Biochemist: The target is Kv channel-interacting protein 4 from Apocrita, or possibly one domain of it. Its site is mostly helical, with many aliphatic and aromatic side chains and some polar and charged ones.

The target sequence is: MQDDEKQPPYIFPERLSSLTCQTGFSKDEIRKLYRAFKQHCPRGAVTTNDLKPAYAKLFPLGDPAKYTQIVFNTFDKDRDGIVSFGDLLTEISLIANGDVDEKLSWIFRFYDLNGDGYITRKEMLVIISAIYEMLHNGQTIQRMVNRHVDKVFEKMDVDKDGVISQEEFMNSCKNVQ

The starting minibinder, 76 residues long, is: MSRLERKRRRAQELFRRYLRVEKNEEKKEELMEEVKEEIKEVSDFRKLDSPEEIAHNVALFFFYNLIYIMLLLDSN

In silico complex, binder last:
């Protein structure tokens, strides 16, 4: 009934005006992107299975599955396994046009894998290991990765409680600039 | 060479340099500036014509920001 072919979400006129204000894209640009988006995601929403082939083309010699999931999770705030076109554009506008606080908060969410407001050493190692798997960059570099993670925690974990809070992350990244 | 291949080779190059960079502050600073320029490049979505290219740039945004932040903290 609202289902033309596969029950896709679509852009209502009020979303289009809101998106132009939020992203700085014109209405025509957003319409062009939406048409291209529908061709690749005919249901009108993105899942991890939509991203995996794209990332496999970017890095074909490794396994991007873990990295893909981590990136997807930063967009899928509700953890329901789907990201609408509007949500996608809203999040990428933070990449393009967000201020320092907005960008750092978004990057913190990428590292904070379970969303509890803290980055653990294990979470940082998972992310770096996912990059290794994606890049296929040599099997013997894990000690160097561990050393770099240790150094980050030494400097960011101000109260030495074994985790990095969002406040510690934001302060460390802004103050060193 | 395609845009995709250039993005791939650049990302791999910068990651390898990051893993090998040691206590040479001049090389760290040079690498940080190159990574900062890549972050700016992948953040410009207005040039992109497809959702696939957008997806690639999102992946590279997080990737390059990881490298940059690690270098920034290592340099004090």
């Amino acid at each position: 009934m609202q289902d033309d072919e596969k029950q896709p979400p679509y852009i209502f006129p009020e979303r289009l005006s809101s998106l132009t204000c939020q992203t700085g894209f014109s209405k025509d640009e957003i319409r062009k992107l939406y048409r291209a988006f529908k061709q690749h995601c005919p249901r009108g929403a993105v899942t991890t299975n939509d991203l995996k082939p794209a990332y496999a083309k970017l890095f074909p010699l490794g396994d991007p599955a873990k990295y893909t999931q981590i990136v997807f999770n930063t967009f899928d705030k509700d953890r329901d396994g789907i990201v609408s076109f509007g949500d996608l554009l809203t999040e990428i506008s933070l990449i393009a046009n967000g201020d320092v606080d907005e960008k750092l908060s978004w990057i913190f969410r990428f590292y904070d894998l379970n969303g509890d407001g803290y980055i653990t050493r294990k979470e940082m190692l998972v992310i770096i290991s996912a990059i290794y798997e994606m890049l296929h960059n040599g099997q013997t570099i894990q000690r160097m990765v561990n050393r770099h993670v240790d150094k980050v925690f030494e400097k960011m974990d101000v109260d030495k409680d074994g985790v990095i809070s969002q406040e510690e992350f934001m302060n460390s990244c802004k103050n060193v600039q | 060479m395609s845009r995709l291949e250039r993005k791939r080779r650049r990302a791999q190059e910068l990651f390898r340099r990051y893993l090998r960079v040691e206590k040479n502050e001049e090389k760290k600073e040079e690498l940080m500036e190159e990574v900062k320029e890549e972050i700016k490049e992948v953040s410009d979505f207005r040039k992109l014509d497809s959702p696939e290219e957008i997806a690639h740039n999102v992946a590279l945004f997080f990737f390059y920001n990881l490298i940059y932040i690690m270098l920034l903290l290592d340099s004090n």

Structural biologist: The binder meets that site mainly through its third helix, with further contacts from the first two helices and a loop. All the structures and binding changes here are computed predictions, not measurements. Each variant is compared with the template, the best design so far.

Biochemist: What does Glu52Ile do in the third helix?

Structural biologist: It makes a far poorer predicted binder. Glu52 touches target Ala54 and forms a salt bridge with target Lys57, which isoleucine cannot do. That loss may matter, but the variant has no reliable pose to inspect.

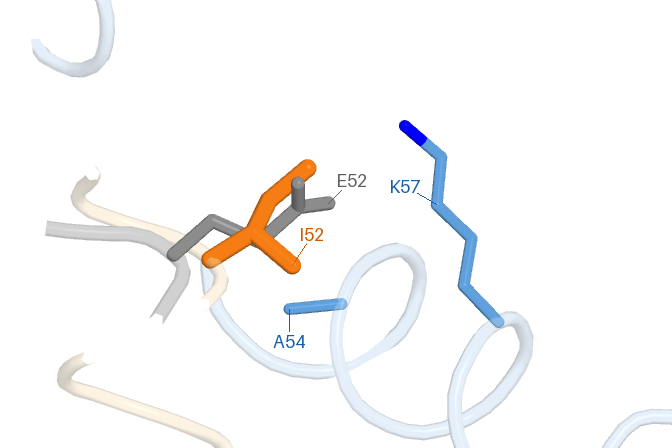
Glu52Ile laid onto the template's pose, with the old side chain gray, the new one orange, and target Ala54 and Lys57 blue. Here and below, any dashes link polar atoms that lie close in one sampled model; the text goes by what most predictions agree on, which may be fewer bonds.

Biochemist: And Phe15Leu, in the first helix?

Structural biologist: Predicted affinity is much lower. Phe15 nestles against target Ile131, Tyr132 and Leu135. Leucine is also hydrophobic but perhaps too small to cover that patch, though its placement is uncertain.

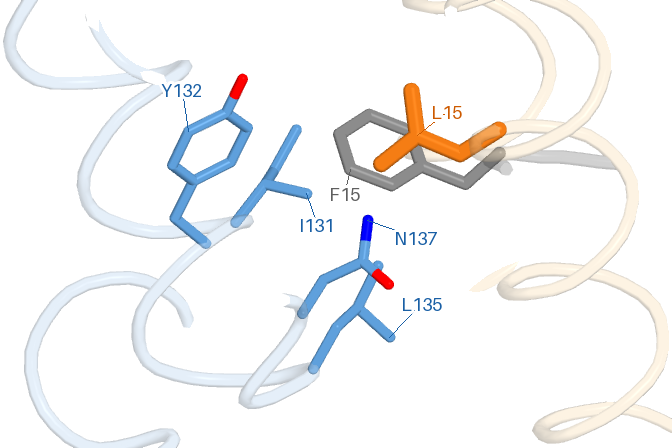
Phe15Leu laid onto the template's pose, beside target Ile131, Tyr132 and Leu135.

Biochemist: How about His56Leu, in the third helix?

Structural biologist: That is expected to hurt. His56 lies against target Ala54 and Leu58 and hydrogen-bonds to the Ala54 backbone. The variant cannot be placed confidently, but a leucine side chain could not supply that bond.

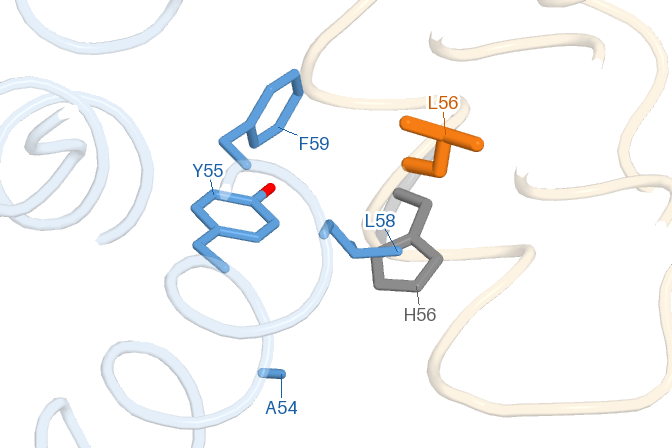
His56Leu near target Ala54 and Leu58.

Biochemist: What happens with Ala59Gly/Leu66Phe in the same helix?

Structural biologist: It is a better predicted binder and becomes the template. Gly59 trades alanine's contact with target Tyr55 for a backbone hydrogen bond to it, keeping the bond to target Tyr67. Phe66 retains leucine's contacts with target Tyr111 and Ile131 and also reaches Ile128. Glycine may allow a closer approach while the ring fills hydrophobic space, but their contributions cannot be separated.

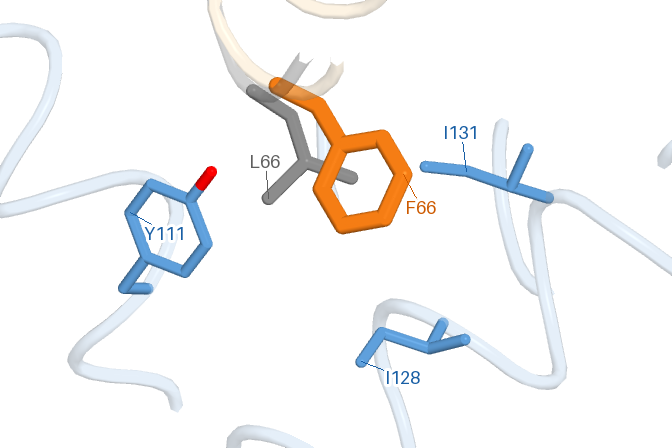
Leu66Phe among target Tyr111, Ile128 and Ile131.

Biochemist: What about Leu4Phe/Phe45Ala, in the first helix and the loop?

Structural biologist: The calculation strongly disfavors it. Position 4 keeps target Lys57 but loses Leu58, and binder Arg8 loses its hydrogen bond to that leucine's backbone. Trimming Phe45 gives up target Ile92 and Ile95, leaving only Phe25. Lost hydrophobic contact at either place could be responsible.

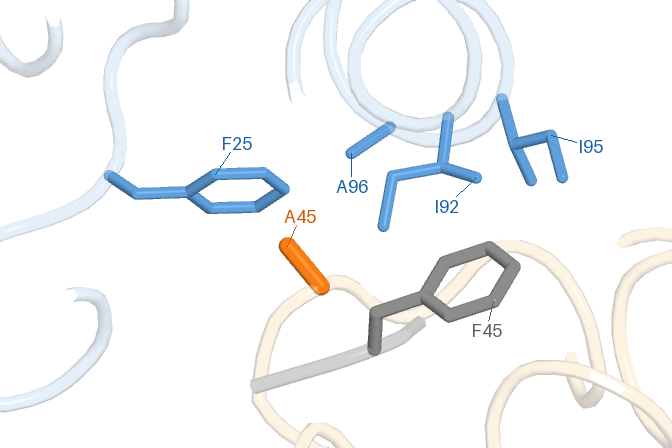
Phe45Ala with target Phe25, Ile92 and Ile95.

Biochemist: And Leu4Ile/Phe66Pro?

Structural biologist: It is expected to be a much weaker binder, and no dependable pose emerges. In the template, Leu4 meets target Lys57 and Leu58, while Phe66 meets target Tyr111, Ile128 and Ile131. Proline removes the ring and tends to disrupt helices, making it a plausible cause, though Ile4 may contribute.

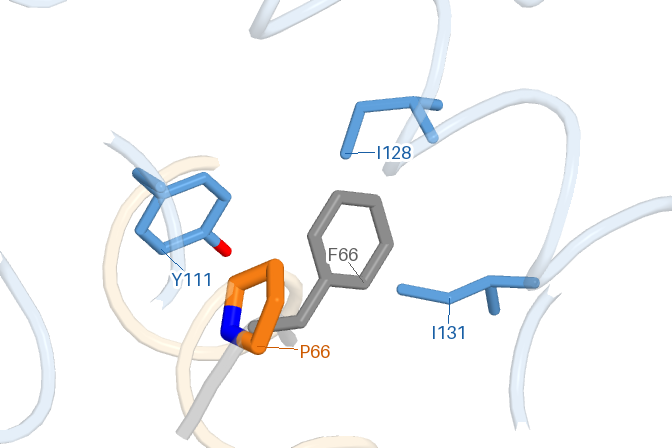
Phe66Pro beside target Tyr111, Ile128 and Ile131.

Biochemist: How does Phe62Trp fare, midway along the third helix?

Structural biologist: Predicted affinity is lower. Tryptophan keeps phenylalanine's contacts with target Val71, Thr74, Trp106 and Phe110 and adds Ile107. However, binder Phe61 loses that same Ile107, and binder Ile54 loses target Ile92. The larger ring may fit at its neighbors' expense.

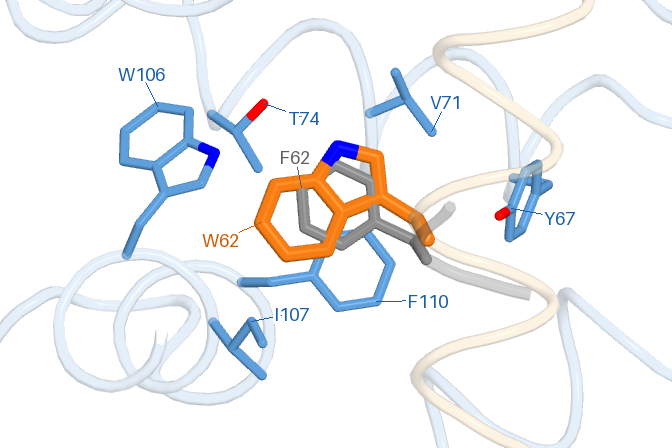
Phe62Trp among target Val71, Thr74, Trp106, Ile107 and Phe110.

Biochemist: And Phe62Tyr?

Structural biologist: The calculation favors it, so Tyr62 joins the template. Tyrosine hydrogen-bonds to target Thr74, Glu91 and Trp106, while its ring rests against Thr74, Ile107 and Phe110. The hydroxyl seems to satisfy polar groups that phenylalanine cannot, with little extra bulk. That apparently outweighs losing binder Asp49's salt bridge to target Lys32 and binder Phe61's contact with target Trp106.

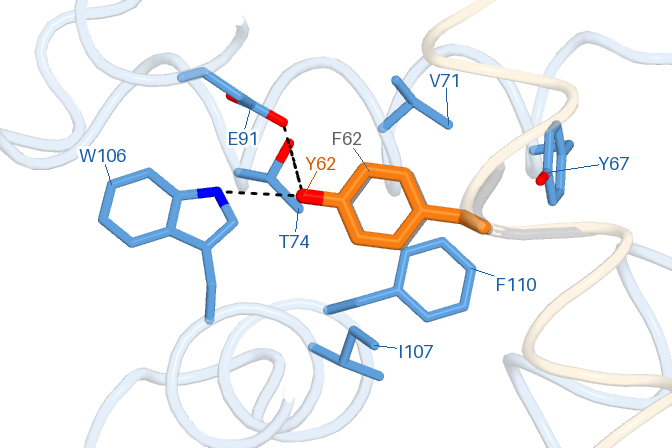
Phe62Tyr among target Thr74, Glu91, Trp106 and Phe110.

Biochemist: What comes of Phe45Tyr/Leu73Met?

Structural biologist: A poorer predicted binder. In the loop, position 45 exchanges target Ile92 and Ile95 for Phe25 and Ala96. Near the third helix's end, position 73 keeps target Lys155 and Met156 but exchanges Val152 for Ser172. Both give up branched hydrophobic partners, so either could be costly.

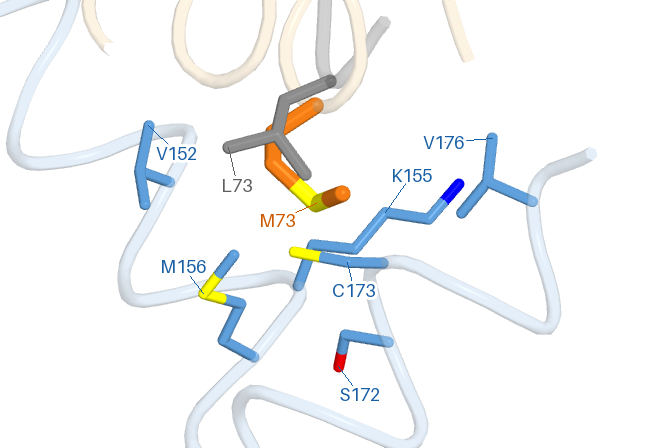
Leu73Met near target Val152, Lys155, Met156 and Ser172.

Biochemist: What does Phe63Tyr do in the third helix?

Structural biologist: It is expected to hurt badly. The backbone hydrogen bond to target Tyr67 and the contact with Leu135 remain, but the ring leaves target Ile131 for Phe59 and Met134. Binder Leu19 also loses target Tyr132. This hydroxyl finds no hydrogen-bond partner on the target, so its nonpolar surroundings probably penalize it.

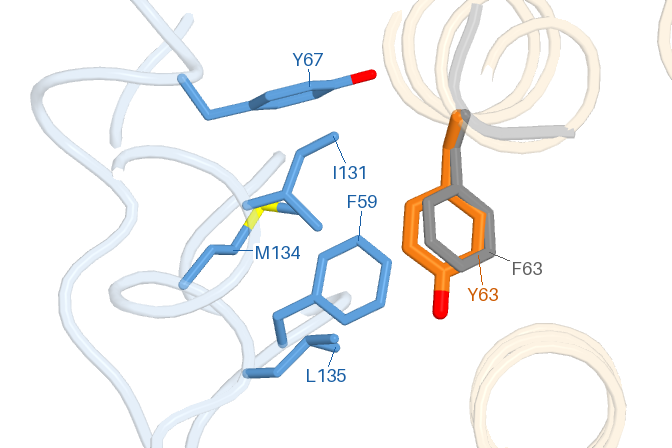
Phe63Tyr with target Phe59, Ile131, Met134 and Leu135.

Biochemist: And Asp74Ile, near the binder's C-terminus?

Structural biologist: This variant is expected to be a weaker binder. Asp74 forms a salt bridge with target Lys151, whereas Ile74 touches target Leu33 in a different binding pose. Because the whole binder moves, the result is hard to assign to the lost charge alone.

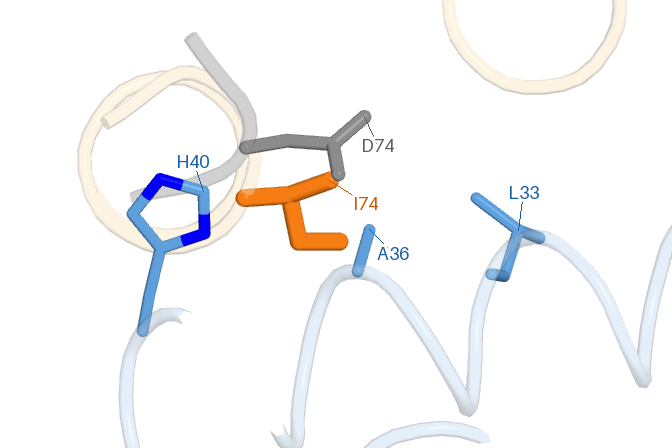
Asp74Ile with the old binder laid onto the new pose, near target Leu33, Ala36 and His40.

Biochemist: How about Asp49Glu/Tyr62His?

Structural biologist: Predicted affinity is far lower, with no trustworthy pose. Asp49, in the loop, has no steady target contact in this template. Histidine may be too short to reproduce Tyr62's bonds to target Thr74, Glu91 and Trp106, but neither replacement is isolated.

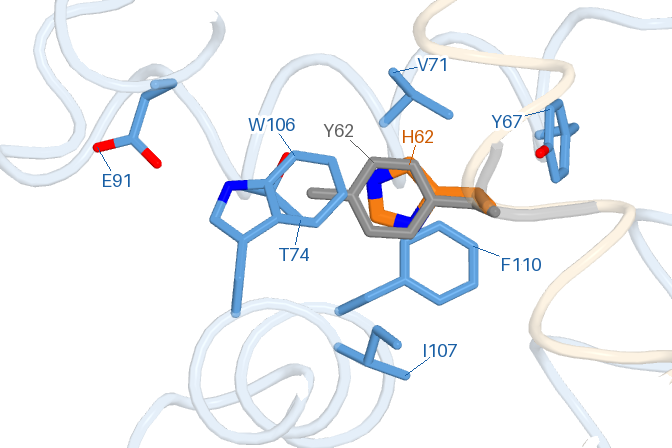
Tyr62His beside target Thr74, Glu91 and Trp106.

Biochemist: And Tyr18Lys/Tyr62Trp?

Structural biologist: That pair is heavily disfavored by the calculation. Tyr18, in the first helix, leans on and hydrogen-bonds to target His148, which lysine only grazes. Trp62 still contacts its pocket but lacks tyrosine's hydrogen bonds. Both losses plausibly count, and binder Leu19 and Val58 lose hydrophobic contacts too.

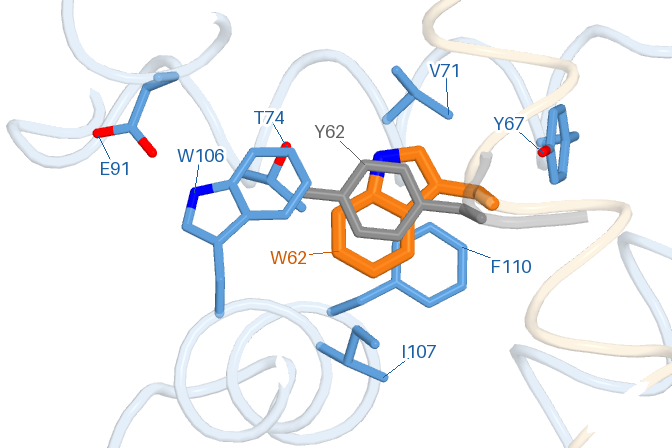
Tyr62Trp among target Thr74, Glu91, Trp106 and Phe110.

Biochemist: What happens with Phe45Tyr/Phe63Ile?

Structural biologist: It is a much poorer predicted binder. Tyr45 gains a hydrogen bond to target Asn97 but loses Ile95. Ile63 loses target Ile131 and the backbone bond to Tyr67. Binder Tyr62 also stops hydrogen-bonding to target Glu91 and Trp106, suggesting that the disturbance spreads beyond the replacements.

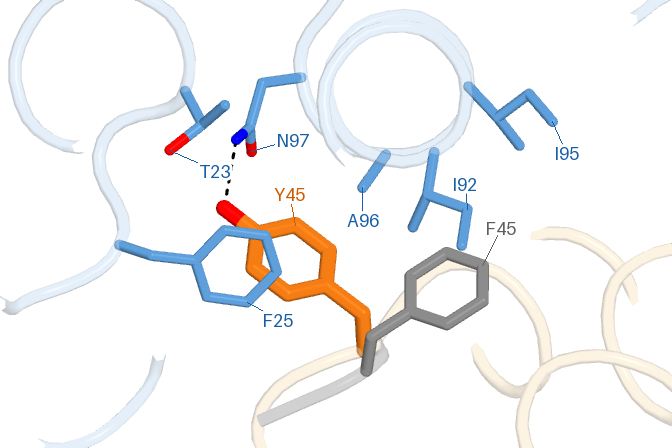
Phe45Tyr near target Phe25, Ile92, Ile95 and Asn97.

Biochemist: What about Pro51Phe/Asp74Ile, at opposite ends of the third helix?

Structural biologist: Predicted affinity is higher, and both enter the template. Pro51 touches target Ala36 and His40, while Phe51 keeps His40 and reaches target Val46 and Leu51. Ile74 stays against target Lys151, without the salt bridge. Since Asp74Ile alone is disfavored on the same template, Phe51's hydrophobic reach probably drives the gain. Whether Ile74 helps alongside it is unknown.

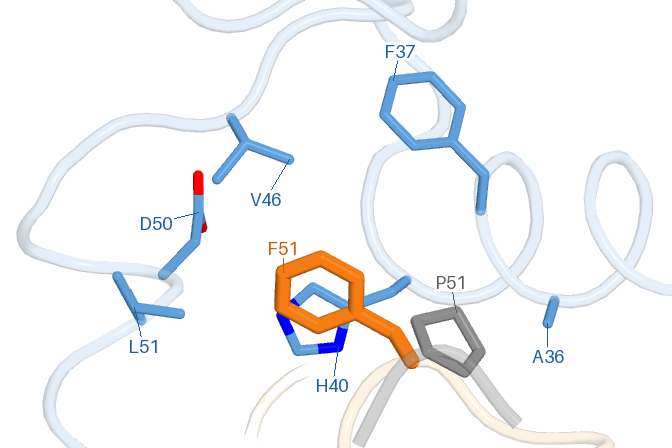
Pro51Phe with target Ala36, His40, Val46 and Leu51.

Biochemist: And Ser43Phe/His56Leu, in the second and third helices?

Structural biologist: It is expected to be a far weaker binder. Phe43 keeps serine's contact with target Ile95 and adds Ala96. Leu56 still touches target Ala54 and Leu58 but loses the bond to the Ala54 backbone, and binder Tyr62 loses its bond to target Glu91. This agrees with His56Leu alone, although Phe43 may share the blame.

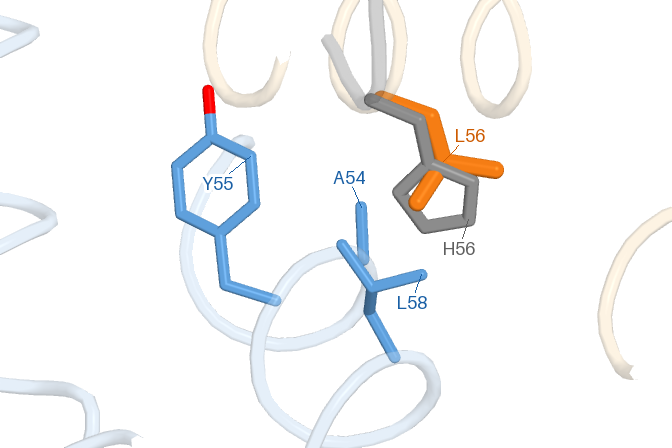
His56Leu beside target Ala54, Tyr55 and Leu58.

Biochemist: Which design comes out best overall?

Structural biologist: The one carrying Pro51Phe/Ala59Gly/Phe62Tyr/Leu66Phe/Asp74Ile. It is a far better predicted binder than the start, with a confidently modelled interface.

Its sequence is: MSRLERKRRRAQELFRRYLRVEKNEEKKEELMEEVKEEIKEVSDFRKLDSFEEIAHNVGLFYFYNFIYIMLLLISN

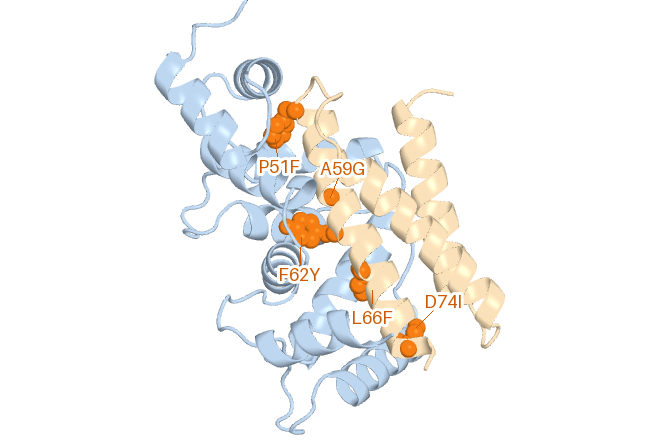
The whole final complex, with the target pale blue, the binder pale orange, and side chains that differ from the start as orange spheres.

Biochemist: So what does this target want from a binder?

Structural biologist: The predictions favor a largely hydrophobic third helix with aromatic rings matched to their surroundings. On the binder, that means tyrosine at 62, where the hydroxyl has polar partners, and phenylalanine at 63 and at 15 in the first helix. They also favor Glu52 for its salt bridge and His56 for its bond to the target backbone. Paired replacements give less direct support to phenylalanine at 45, 51 and 66, glycine at 59 and tyrosine at 18.

The calculations argue against tryptophan at 62, an unpartnered hydroxyl at 63, shrinking the contact rings, and probably proline within the third helix. Added hydrophobicity looks useful where it reaches more nonpolar surface, but not where it costs the polar bonds at 52 and 56.